Designing a minibinder for a cupin domain

The surface this binder covers is a largely hydrophobic patch of beta strands, with a few glutamates and arginines among them. It belongs to an (S)-ureidoglycine aminohydrolase cupin domain-containing protein from Actinomycetes, and the 77-residue binder meets it with strands and a helix.

Target sequence: MADVALEPLDAGEAAPATALQPLGTLGGLEIGVWEMAPGEARDTEAEEVFVVVSGRGRIEIADVVVELEPGVIVRLAEGARTRWIVTETLRKVYLTTA

Starting binder: MKISSARERVHKKGKTYFTELILVQKTNSAIFSMKTISEKGKILLDKSFEPTDESSFSEDAEPFLEILEDSQKILNQ

Here is the predicted structure of the unmutated complex.
């Protein structure tokens, strides 16, 4: 199988480019792969767990800062307000509520 | 029955690996599988868990995280 290619990201806009490849859903859950180009974004999250598989950055969750690098695992509560600061294109594998 | 898959190339510490994700969906359940594969094609990890439409996010998150953590340990060797 060829690499699953997310479409090339187009950086330099007001919001950094992201790409999403959901693998599927079951009973209100989604498993998939998500990617964000270097940049900054804010979000309000669904309940989620993810692992960073490539890239670098940090995520700010309320007053907590978590540095992101391959191998980092994060759990997000429903409604968490996040600020993502990505310095190298970040890919994560996630399980989330859908 | 629906089968979805993705393969991610992971480069770490001068080595290349592939992570293969497979979701097999059935009517009331699914099987999520993850393989960590060396550049030469050797399967280094092959683990799965079986979420159902009755399980909660918390019940599914733990085995999901365990599989992901095991894969990352292999990549960090």
């Amino acid at each position: 199988m060829a690499d699953v290619a997310l479409e090339p990201l187009d950086a330099g806009e007001a919001a950094p480019a992201t790409a999403l490849q959901p693998l599927g859903t079951l009973g209100g859950l989604e498993i998939g792969v998500w990617e964000m180009a270097p940049g900054e974004a804010r979000d309000t999250e669904a309940e989620e767990v993810f692992v960073v598989v490539s890239g670098r950055g940090r995520i700010e969750i309320a007053d907590v800062v978590v540095e992101l690098e391959p191998g980092v695992i994060v759990r997000l509560a429903e409604g968490a307000r996040t600020r993502w600061i990505v310095t190298e294109t970040l890919r994560k594998v996630y399980l989330t509520t859908a | 029955m629906k089968i979805s898959s993705a393969r991610e190339r992971v480069h770490k510490k001068g080595k290349t690996y592939f992570t293969e994700l497979i979701l097999v969906q059935k009517t009331n359940s699914a099987i999520f599988s993850m393989k960590t594969i060396s550049e030469k094609g050797k399967i280094l990890l092959d683990k799965s868990f079986e979420p159902t439409d009755e399980s909660s996010f918390s019940e599914d998150a733990e085995p999901f995280l365990e599989i992901l953590e095991d894969s990352q340990k292999i990549l960090n060797q």

All structures and outcomes here are computed predictions about the interface, not measurements. Every mutation is in the binder, and each variant is compared with the parent sequence, the best design so far.

1. What happens with threonine 19 to leucine, threonine 27 to lysine and aspartate 60 to valine? Predicted binding is much stronger, and this becomes the parent sequence. On the binder's helix, Asp60 contacts target Leu29, whereas Val60 also reaches Leu26 and Leu95. Binder Leu19 picks up target Val53, while loop position 27 still has no steady contact. Nonpolar side chains plausibly suit these greasy surroundings, though no single mutation can take the credit.

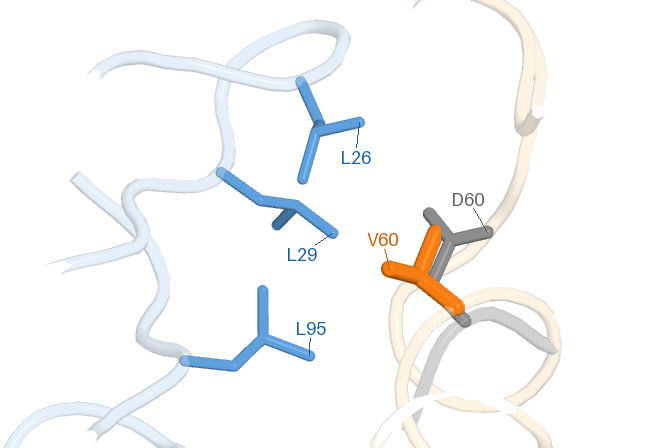
Aspartate 60 (gray) to valine (orange), with target Leu26, Leu29 and Leu95 (blue). Each close-up shows one of several predicted models, with close polar atoms joined by dashes; the text counts only contacts that most of the models share.

2. How about lysine 12 to arginine, phenylalanine 32 to valine and phenylalanine 57 to methionine? Together they are expected to hurt. Arg12 lacks the lysine's hydrogen bond to the target's Pro70 backbone, and Met57, on the helix, loses target Val49, Thr96 and Thr97. Val32 still meets target Ile31. Several losses could contribute.

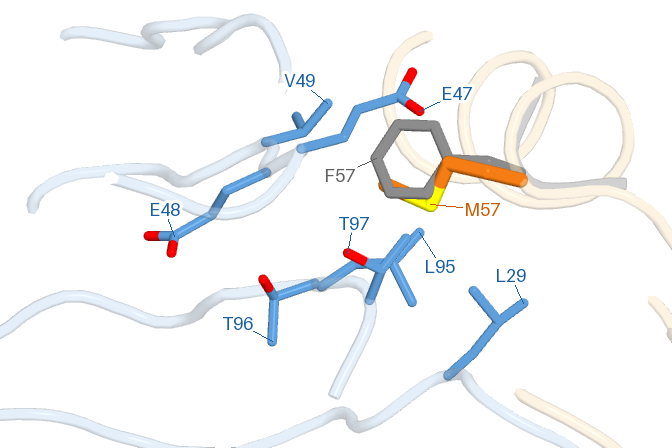
Phenylalanine 57 to methionine, near target Val49, Thr96 and Thr97.

3. What does serine 4 to tryptophan do? Predicted binding is far weaker. Ser4, in the binder's first strand, hydrogen bonds to the backbone of target Leu23. Tryptophan still touches that leucine and reaches target Val33, but the bond disappears, along with some packing elsewhere. A small polar group appears to fit better than a bulky ring.

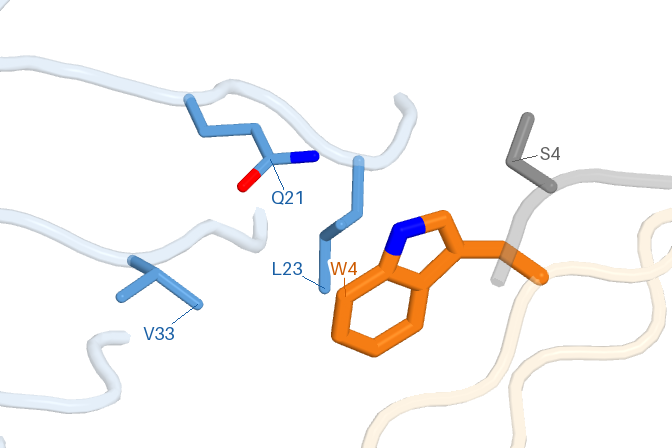
Serine 4 to tryptophan, beside target Gln21, Leu23 and Val33.

4. And leucine 65 to lysine? It is expected to hurt badly. From the helix, leucine rests against target Val49 and Arg75, while lysine only grazes target Ile73. The likely cost is lost hydrophobic packing, perhaps compounded by a positive charge near the arginine.

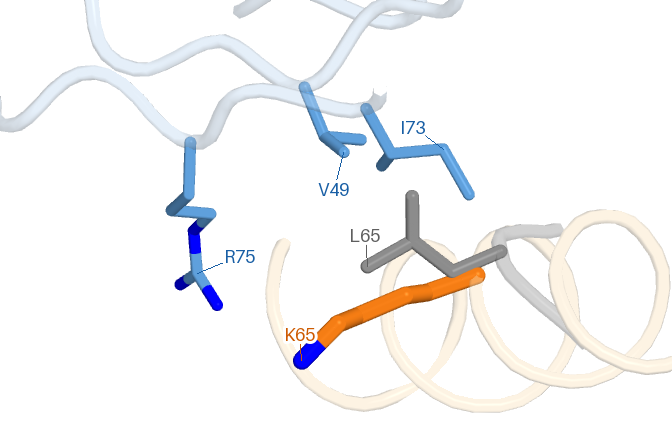
Leucine 65 to lysine, with target Val49, Ile73 and Arg75.

5. What comes of phenylalanine 64 to isoleucine? Predicted binding drops sharply. The parent's ring extends from the helix to target Ile31, Val49, Val93, Tyr94 and Leu95. The variant cannot be placed reliably on the target, so its contacts are unknown, but hydrophobicity alone seems insufficient here.

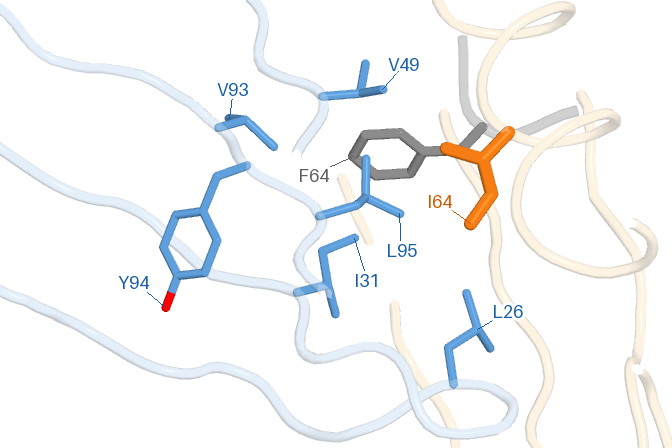
Phenylalanine 64 to isoleucine, among target Ile31, Val49, Val93, Tyr94 and Leu95.

6. What about phenylalanine 64 to arginine? Predicted binding is again much weaker. This variant's placement is also uncertain, though a charged group is presumably a poor substitute for a ring among nonpolar target side chains.

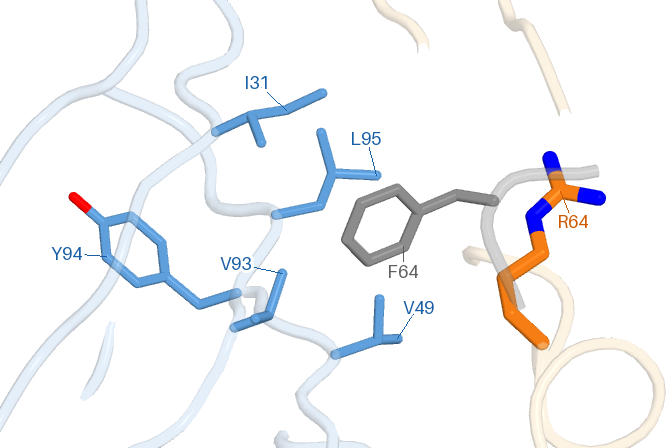
Phenylalanine 64 to arginine, overlaid on the parent's pose, near target Ile31, Val49 and Leu95.

7. How does histidine 11 to glutamate fare? It is expected to help, and joins the parent sequence. His11, in the first strand, has no steady target contact, and glutamate merely brushes target Pro70. Elsewhere, binder Pro51 and Val60 gain target Gly27, while binder Gln25 loses a hydrogen bond to target Thr25. These shifts do not clearly explain the gain.

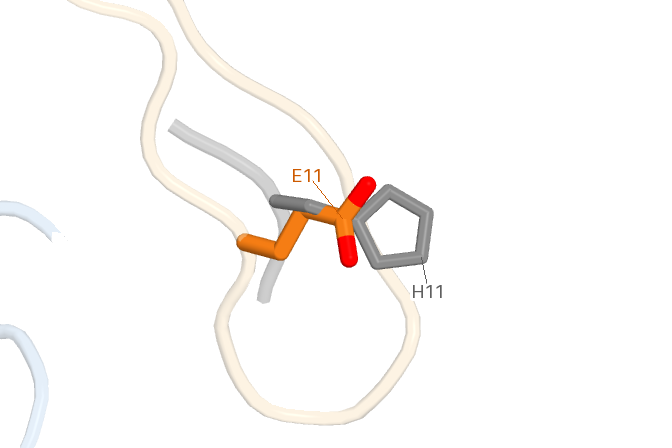
Histidine 11 to glutamate, with no target residue near enough to draw.

8. What follows from phenylalanine 57 to leucine? Predicted binding is weaker. The ring spans target Leu29, Glu47, Glu48, Val49 and Thr97, of which leucine keeps only Leu29. This stretch seems to reward the reach and broad face of an aromatic side chain.

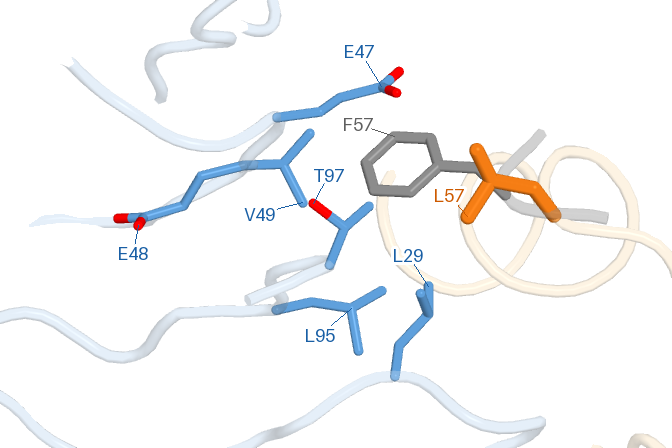
Phenylalanine 57 to leucine, with target Leu29, Glu47, Glu48, Val49 and Thr97.

9. What if arginine 9 to phenylalanine, leucine 23 to glutamine and glutamate 69 to methionine come together? The combination is expected to hurt. Binder position 23, in the second strand, keeps target Leu23 and Gly24 but loses Leu26, as do binder Phe32 and Phe49. Position 9 stays peripheral, and Met69 sits more firmly against target Ile73. A polar glutamine among leucines may be the problem, but it is not tested alone.

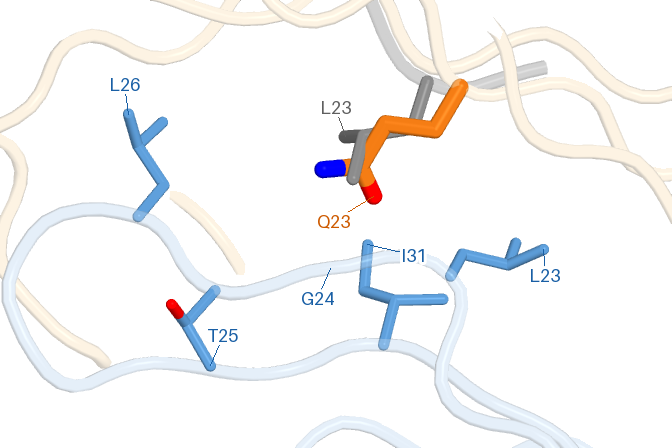
Binder leucine 23 to glutamine, facing target Leu23, Gly24 and Leu26.

10. What is the effect of proline 51 to phenylalanine? Predicted binding is far stronger, and the mutation is carried forward. In the binder's fourth strand, proline touches target Leu26 and Gly27, whereas phenylalanine bridges Leu26 and Ile31. The ring probably fills hydrophobic space that proline leaves open, even as several other binder residues give up contact with Leu26.

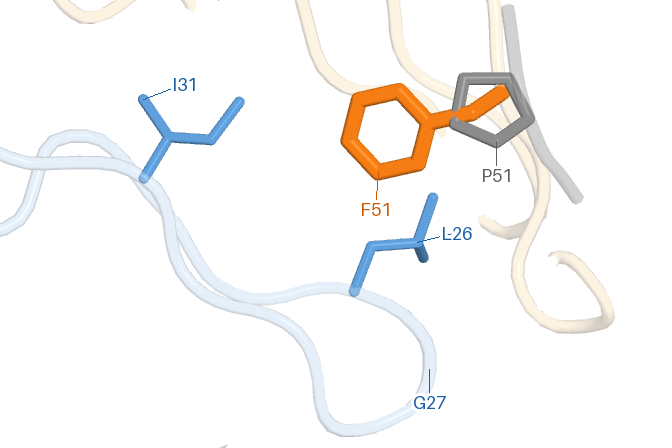
Proline 51 to phenylalanine, beside target Leu26, Gly27 and Ile31.

11. Where do alanine 6 to threonine, asparagine 28 to aspartate and phenylalanine 57 to tyrosine lead? They are expected to help, and all enter the parent sequence. Tyr57 keeps much of the ring's packing and adds hydrogen bonds to the backbone of target Glu48 and Val49. Thr6 settles against target Leu23, while loop position 28 still only skims target Leu26. The tyrosine hydroxyl is an attractive explanation, although its contribution is not isolated.

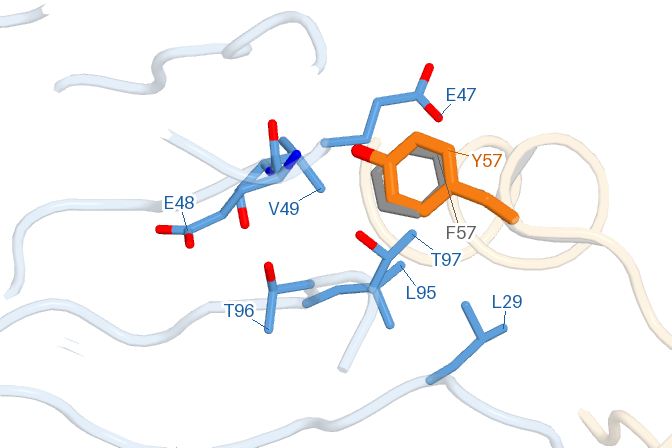
Phenylalanine 57 to tyrosine, near target Leu29, Glu48, Val49 and Leu95.

12. How do arginine 9 to lysine, tyrosine 57 to alanine and valine 60 to methionine compare? Predicted binding weakens. Ala57 retains target Glu47 and Thr97 but loses the tyrosine's other packing and its backbone hydrogen bonds. Met60 keeps target Leu29 but loses Leu95, and position 9 remains marginal. Thinner contact along the helix is the likely cause.

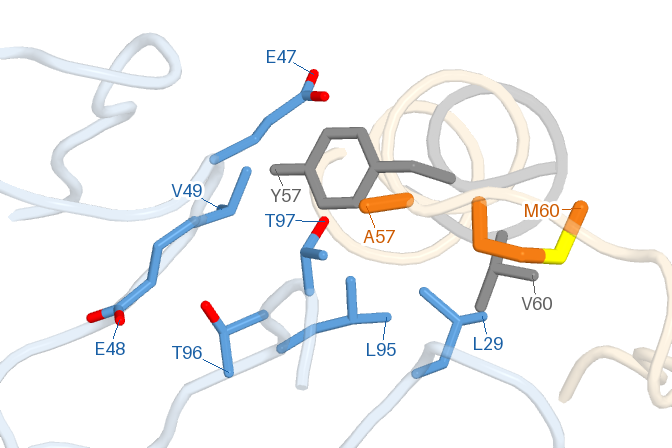
Tyrosine 57 to alanine and valine 60 to methionine, with target Leu29, Glu47, Leu95 and Thr97.

13. What does phenylalanine 64 to glutamate bring? It is expected to hurt greatly. Glutamate holds on to target Leu95 but loses Ile31, Val49 and Tyr94. Taken with isoleucine and arginine, this suggests that the site needs both the shape and the nonpolar character of the ring.

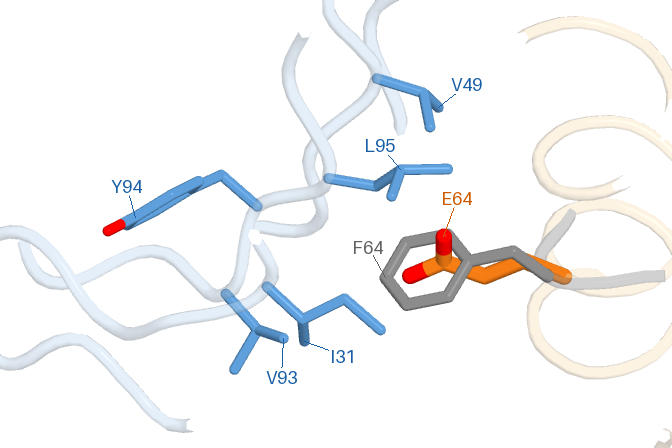
Phenylalanine 64 to glutamate, among target Ile31, Val49, Tyr94 and Leu95.

14. And isoleucine 22 to glutamate? Predicted binding is about the same, so the parent sequence stays. This strand residue goes from a glancing touch on target Leu23 to no steady contact, and probably contributes little to the interface either way.

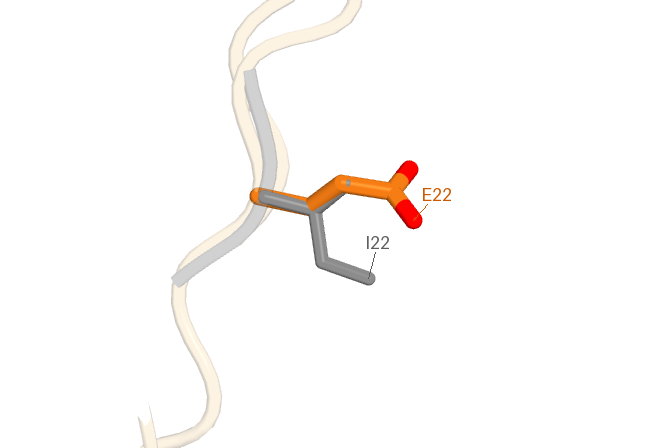
Isoleucine 22 to glutamate, with no target residue close enough to show.

15. What happens with glutamine 72 to lysine? Little change in binding is expected, and glutamine is retained. Near the helix's end, lysine trades a hydrogen bond to the target's Gly71 backbone for packing against that residue, and keeps target Ile73. Binder Glu69 also gains packing on Ile73, so the changes may offset one another.

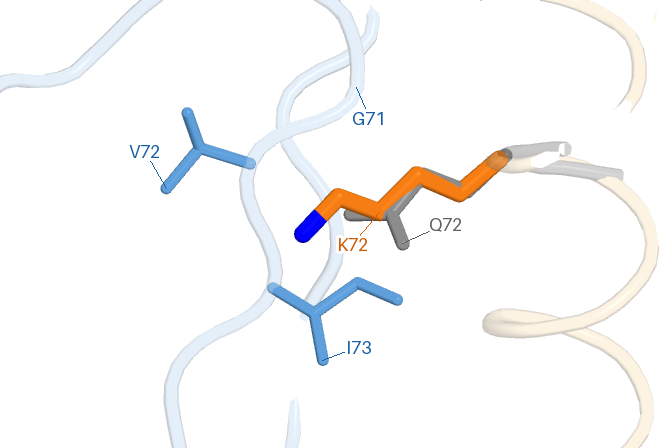
Glutamine 72 to lysine, beside target Gly71, Val72 and Ile73.

16. What about glutamate 11 to tryptophan, valine 60 to tyrosine and leucine 65 to valine? Predicted binding is much weaker. Tyr60 keeps target Leu29 but loses Leu95, and Val65 keeps target Val49 but loses Arg75. Position 11 still only brushes target Pro70. Tyrosine may be too large and valine too short, but their effects cannot be separated.

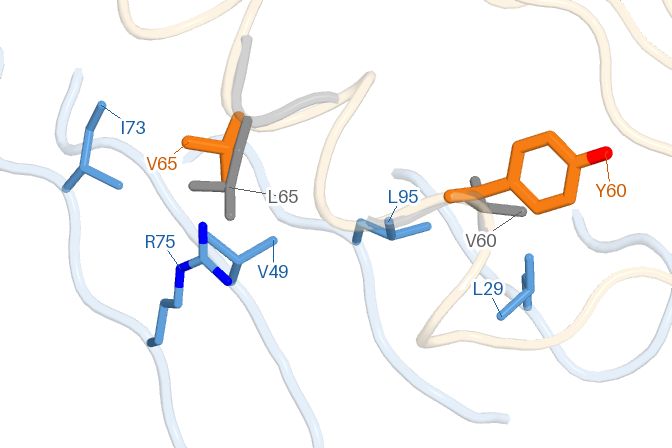
Valine 60 to tyrosine and leucine 65 to valine, with target Leu29, Val49, Arg75 and Leu95.

The best design is variant 11, which also carries the mutations of variants 1, 7 and 10. Its interface is modelled with confidence, and its predicted binding is far stronger than the starting binder's.

Final binder: MKISSTRERVEKKGKTYFLELILVQKKDSAIFSMKTISEKGKILLDKSFEFTDESSYSEVAEPFLEILEDSQKILNQ

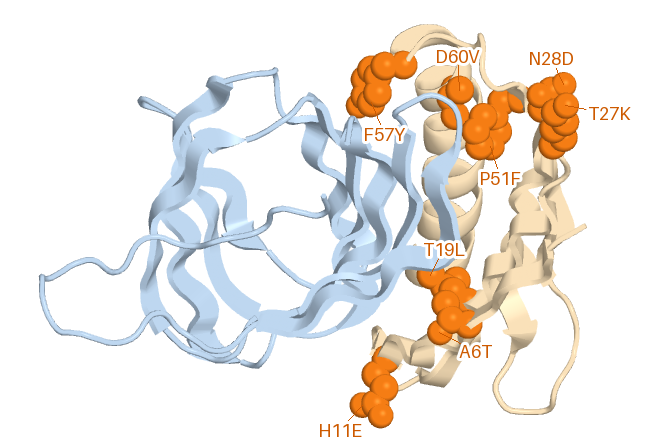
The final complex, with the target pale blue, the binder pale orange and side chains that differ from the start as orange spheres.

The predictions favor aromatic side chains spread across the target's hydrophobic strands. Binder Phe64 covers target Ile31, Val49, Tyr94 and Leu95, and binder Phe51 bridges target Leu26 and Ile31. Position 57 also prefers a ring, with tyrosine able to hydrogen bond to the target's backbone. Between and beside these, the favored helix has leucine at 65 and, on less direct evidence, a compact valine at 60.

On the binder's strands, the predictions favor a small hydrogen-bonding serine at 4. The best design also keeps binder Leu23, the bond from Lys12 to target Pro70, and an untested salt bridge from Glu8 to target Arg91. Positions 22 and 72 each tolerate the charged residue tried. The changes to avoid are charge at 64 or 65, smaller nonaromatic side chains at 57 or 64, and bulk at 4 and possibly 60.